Researcher: This site on a GPW/gp25 family protein from Paracoccaceae mixes hydrophobic side chains with charged ones, across helices and strands. How does a nanobody accommodate both?

Target: MTGLSRLTARAIDPDRHLAQSIVDILTTPRGSRVMRRDYGSDLPELIDAPLNGETVVDVFAATAEALDAWEPRLRLRRVEIGAAAAGTMSLVLTGEVGGHPGSFEVSL

Starting nanobody: EVQLVESGGGLVQAGGSLRLSCAASGSTVRNKPMGWYRQAPGKQRVVVASISEDGSIDYSNSVKGRFTISRDNAKNTVYLQMNSLKPEDTAVYYCWLFETRTVAYWGQGTQVTVSS

Modeller: The nanobody's CDR3 and neighbouring framework pair their backbone with the target's strand at Arg77, Val79 and Ile81, and cover helix residue Phe60. Numbering is sequential along each chain, not an antibody scheme. All structures and affinity changes here are computed by modelling each variant's interface, rather than measured.

Researcher: Binder Val103 lies against the target's Arg78 and Glu80. What does Val103→Asp do?

Modeller: Predicted affinity falls sharply, and the model cannot place the binder reliably. A carboxylate may be repelled by Glu80, and aspartate suits strands poorly.

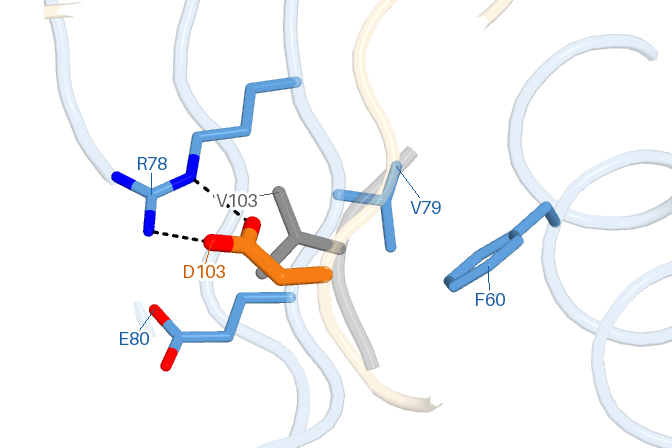
Val103→Asp near target Arg78 and Glu80, with the old side chain gray, the new one orange and target residues blue. Dashes in these pictures mark polar contacts in a single prediction; the text counts only contacts that most of the models share.

Researcher: Binder Tyr105 touches and hydrogen-bonds to target Arg78. What about Val103→Ile with Tyr105→Trp?

Modeller: The pair comes out ahead in the prediction and becomes the running best. Ile103 keeps valine's contacts, while Trp105 rests against Arg78 without the hydrogen bond. Extra nonpolar surface may help, though neither substitution can be credited alone.

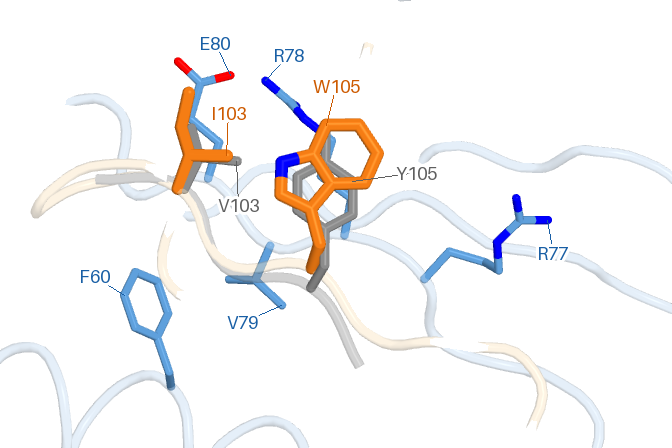
Val103→Ile and Tyr105→Trp near target Arg78 and Glu80.

Researcher: Binder Ala104 touches target Phe60 and shares a backbone hydrogen bond with Val79. And Ala104→Tyr?

Modeller: It scores far below the running best, with no dependable binding position. There is probably too little room for a ring.

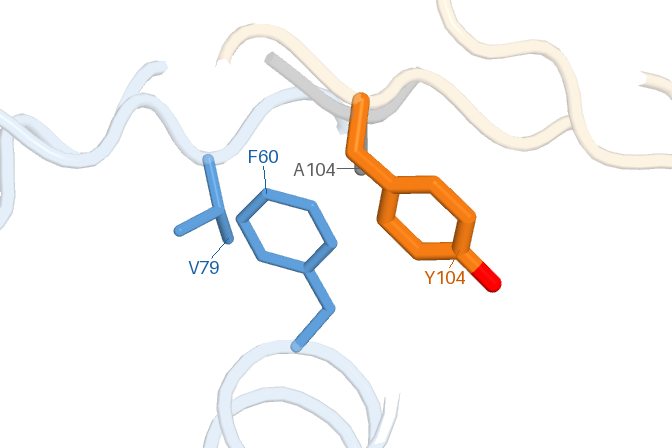
Ala104→Tyr near target Phe60 and Val79.

Researcher: Suppose Ala104→Leu comes with Ile103→Tyr, changing the binder's contacts with Phe60, Arg78 and Glu80.

Modeller: Predicted affinity decreases greatly, and the placement is again uncertain. Added bulk may disrupt strand pairing, but either substitution could be responsible.

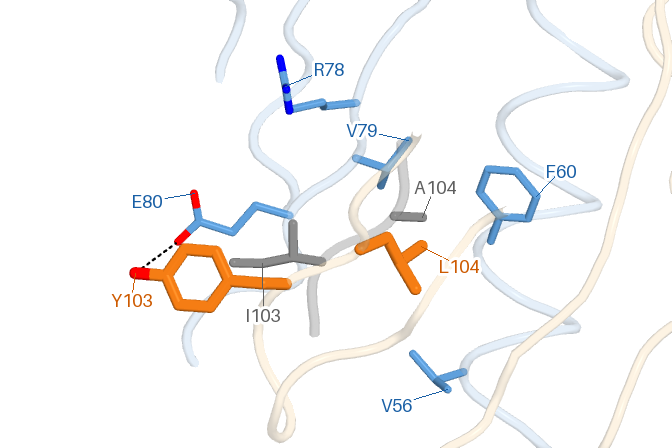
Ile103→Tyr and Ala104→Leu near target Phe60, Arg78 and Glu80.

Researcher: Binder Phe98 meets the target's helix at Val57 and Phe60. How does Phe98→Trp fare?

Modeller: It comes out behind in the prediction. Trp98 touches Gly53, Val56 and Phe60, while binder Gln44 gains contact with target Glu65 and binder Arg45 loses its packing against Asp68. The larger ring may shift how the binder sits.

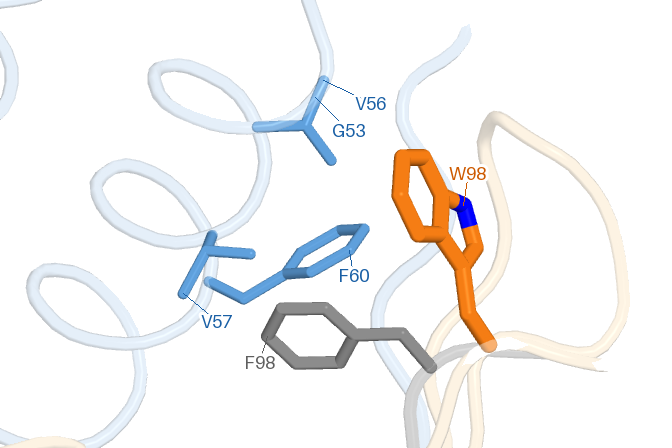
Phe98→Trp near target Gly53, Val56, Val57 and Phe60.

Researcher: Binder Thr102 touches target Ile81 and hydrogen-bonds to it, backbone to backbone. What of Thr102→Gln?

Modeller: Predicted affinity is essentially unchanged, so threonine stays. Gln102 loses the packing but keeps the bond, which may be what matters here.

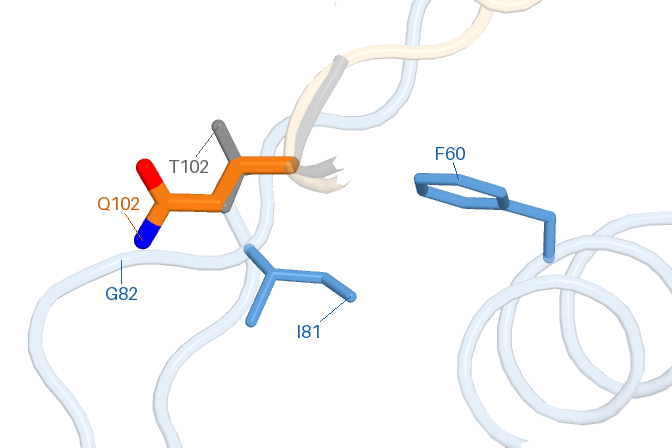
Thr102→Gln near target Ile81.

Researcher: Binder Trp96 has no consistent contact with the target. What happens with Trp96→Met?

Modeller: It is expected to enhance affinity and joins the running best. Met96 only grazes target Phe60, but binder Val2, Tyr37 and Gln39 gain contacts with Arg77, Val57 and Glu65 respectively, while binder Thr102 and Trp106 lose some packing, as does Arg45. A slimmer, flexible side chain may let the framework settle differently.

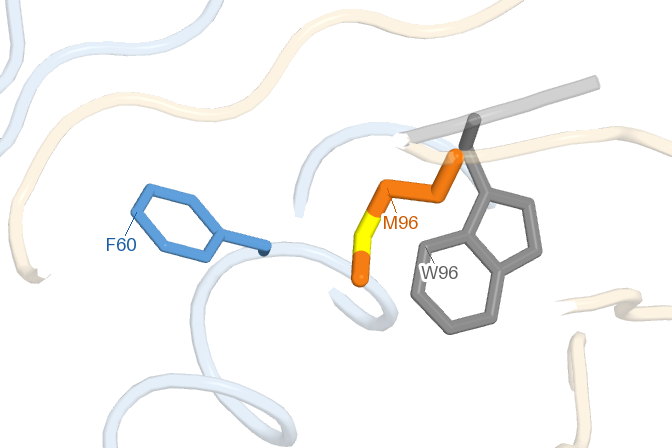
Trp96→Met near target Phe60.

Researcher: Binder Glu99 brushes target Arg78, and Trp105 lies against it. What about Glu99→Leu with Trp105→Tyr?

Modeller: They score level with the running best and are not kept. Leu99 makes no lasting contact, while Tyr105 touches Arg77 and Arg78 and hydrogen-bonds to the latter. Binder Val2 loses its bond to Arg77, so gains and losses may cancel.

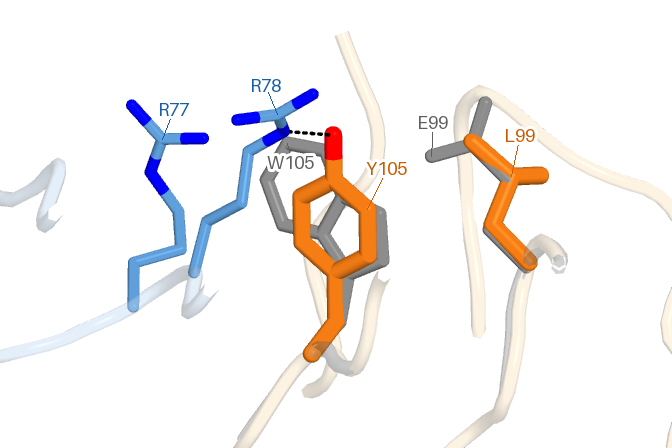
Glu99→Leu and Trp105→Tyr near target Arg77 and Arg78.

Researcher: And Trp105→Phe alone, at that same Arg78 contact?

Modeller: Predicted affinity decreases. Phe105 still meets Arg78, but offers neither tryptophan's broad ring nor tyrosine's hydroxyl, which may explain the drop.

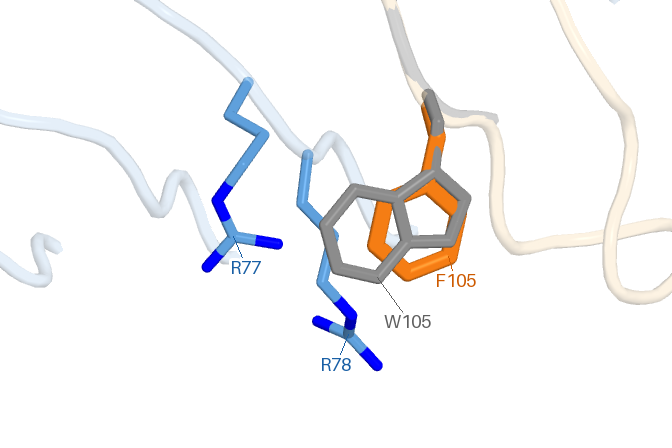
Trp105→Phe near target Arg77 and Arg78.

Researcher: What does Ala104→Leu do by itself, where alanine meets target Phe60 and Val79?

Modeller: It is expected to reduce affinity greatly. Leu104 keeps both contacts and binder Trp106 gains some along the strand, but the contacts that Val2, Tyr37 and Gln39 acquired disappear. Leucine may wedge the framework away.

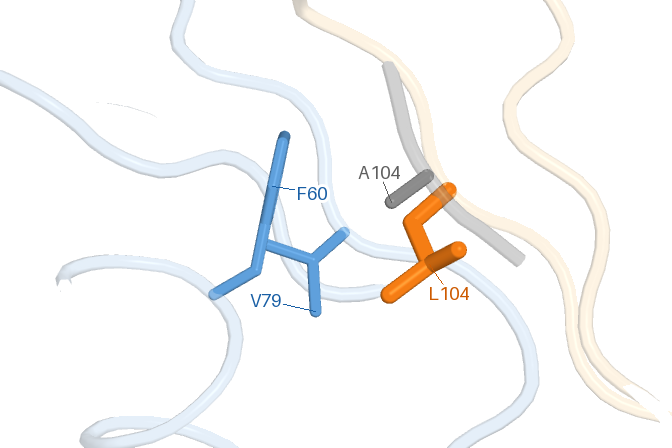
Ala104→Leu near target Phe60 and Val79.

Researcher: Consider Ala104→Ser with Thr102→Leu, at the backbone bonds to target Val79 and Ile81.

Modeller: Predicted affinity holds about steady, and the running best stands. Both bonds survive, Ser104 touches Phe60 and Leu102 touches Ile81, though binder Phe98 loses contact with Val56. Serine is probably small enough to fit.

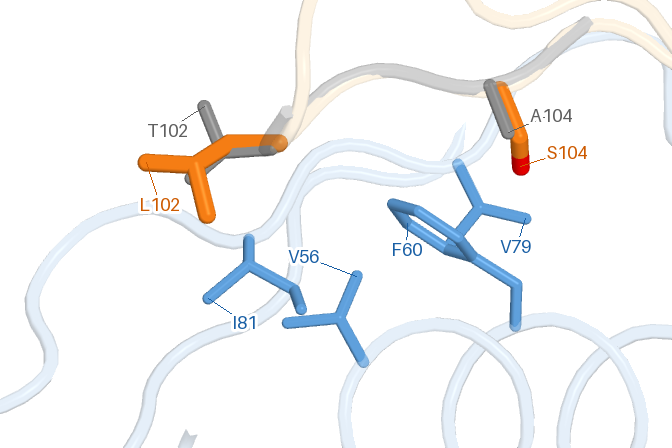
Thr102→Leu and Ala104→Ser near target Phe60, Val79 and Ile81.

Researcher: In the running best, binder Phe98 touches target Val56, Val57 and Phe60. What about Phe98→Leu?

Modeller: Predicted affinity rises, and this becomes the running best. Leu98 keeps only Phe60, so added contact cannot explain the gain. A smaller hydrophobic side chain may sit more easily against the helix.

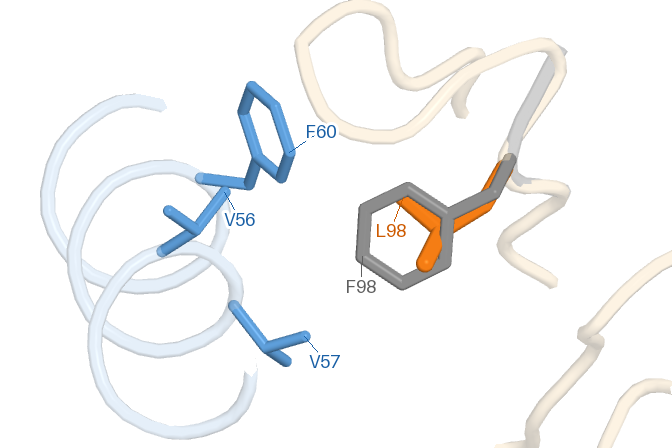
Phe98→Leu near target Val56, Val57 and Phe60.

Researcher: Binder Arg101 skims target Val56 and Phe60, and Thr102 bonds to Ile81. How do Arg101→Trp and Thr102→His fare?

Modeller: They come out about even in the prediction and are set aside. Trp101 reaches Leu51 and Val56, and His102 keeps the backbone bond. The new hydrophobic contact may be too peripheral to matter.

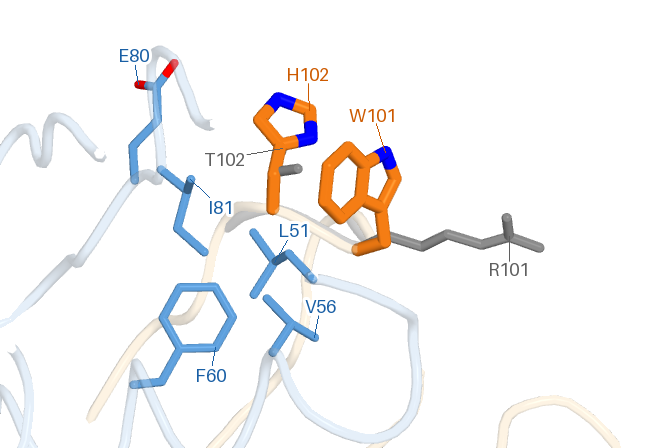
Arg101→Trp and Thr102→His near target Leu51, Val56 and Ile81.

Researcher: Binder Leu98 touches target Phe60, and Ile103 spans Arg78 and Glu80. What about Leu98→Thr with Ile103→Thr?

Modeller: The pair scores below the running best. Thr98 hardly reaches Phe60 and Thr103 loses Glu80, although binder Met96 now leans on Phe60 and Tyr94 hydrogen-bonds to target Asp68. Lost nonpolar surface at either position could be the cause.

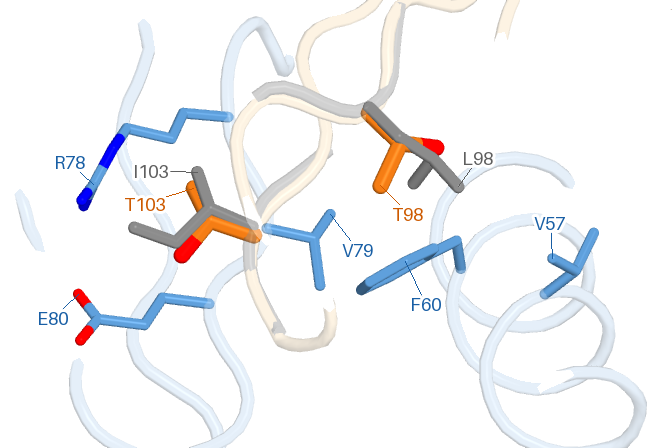
Leu98→Thr and Ile103→Thr near target Phe60, Arg78 and Glu80.

Researcher: With Leu98 in place, what does Ala104→Leu do at the Phe60 and Val79 contacts?

Modeller: Predicted affinity falls steeply. Leu104 retains those contacts, but binder Gln39 loses a hydrogen bond to target Glu65, and Arg45 its packing there. Bulk again seems to displace the framework.

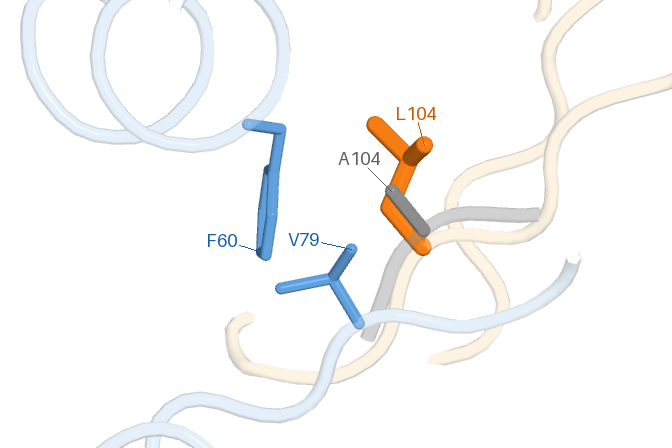
Ala104→Leu near target Phe60 and Val79.

Researcher: And Thr102→Asn, at the backbone bond to target Ile81?

Modeller: Predicted affinity hardly moves, so threonine remains. Asn102 keeps the bond and touches Ile81, while binder Gln108 loses contact with target Arg75. The position seems to work mainly through its backbone.

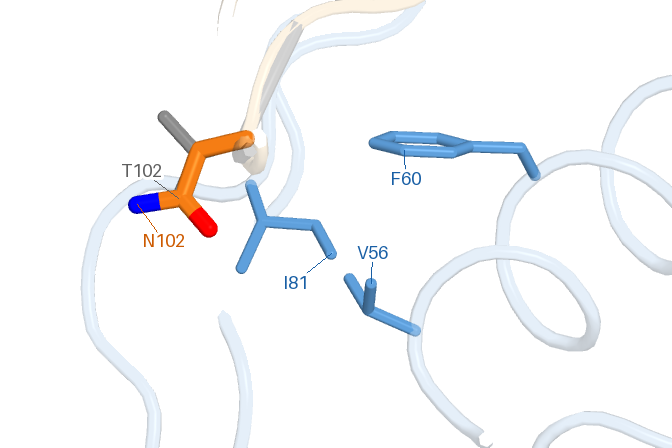
Thr102→Asn near target Ile81.

Researcher: Which design is best overall?

Modeller: The one carrying Trp96→Met, Phe98→Leu, Val103→Ile and Tyr105→Trp. It scores far above the start in the prediction, with a confidently modelled interface.

Final nanobody: EVQLVESGGGLVQAGGSLRLSCAASGSTVRNKPMGWYRQAPGKQRVVVASISEDGSIDYSNSVKGRFTISRDNAKNTVYLQMNSLKPEDTAVYYCMLLETRTIAWWGQGTQVTVSS

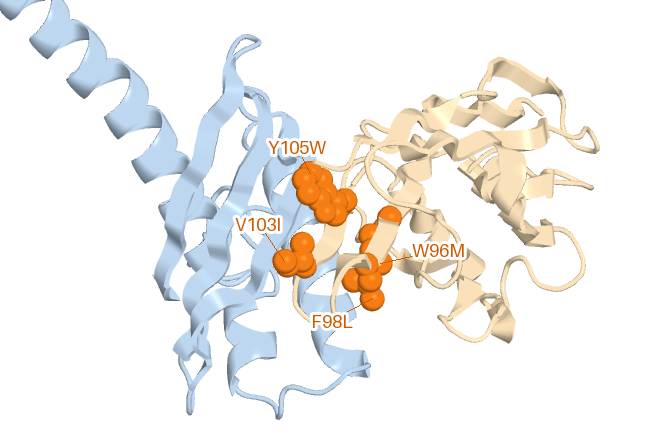
The final complex, with the target pale blue, the binder pale orange and side chains that differ from the start as orange spheres.

Researcher: What does this target want from a binder?

Modeller: The predictions favor backbone pairing from binder positions 102, 104 and 106 to target Ile81, Val79 and Arg77. Position 102 accepts varied side chains, but 104, facing Phe60, should stay small: alanine, or perhaps serine. Along target Arg78 they favor a branched hydrophobic residue at 103 and tryptophan, or possibly tyrosine, at 105. Near Phe60 they prefer moderately sized hydrophobic residues, Met96 and Leu98. The framework completes the modelled interface, with Trp106 against the helix, Gln39 and Gln44 at target Glu65, and salt bridges from binder Arg45 to Asp68 and binder Glu1 to Arg77.

The predictions argue against bulk at 104, aspartate at 103, tryptophan at 96 or 98, phenylalanine at 105, and threonine at 98 and 103 together.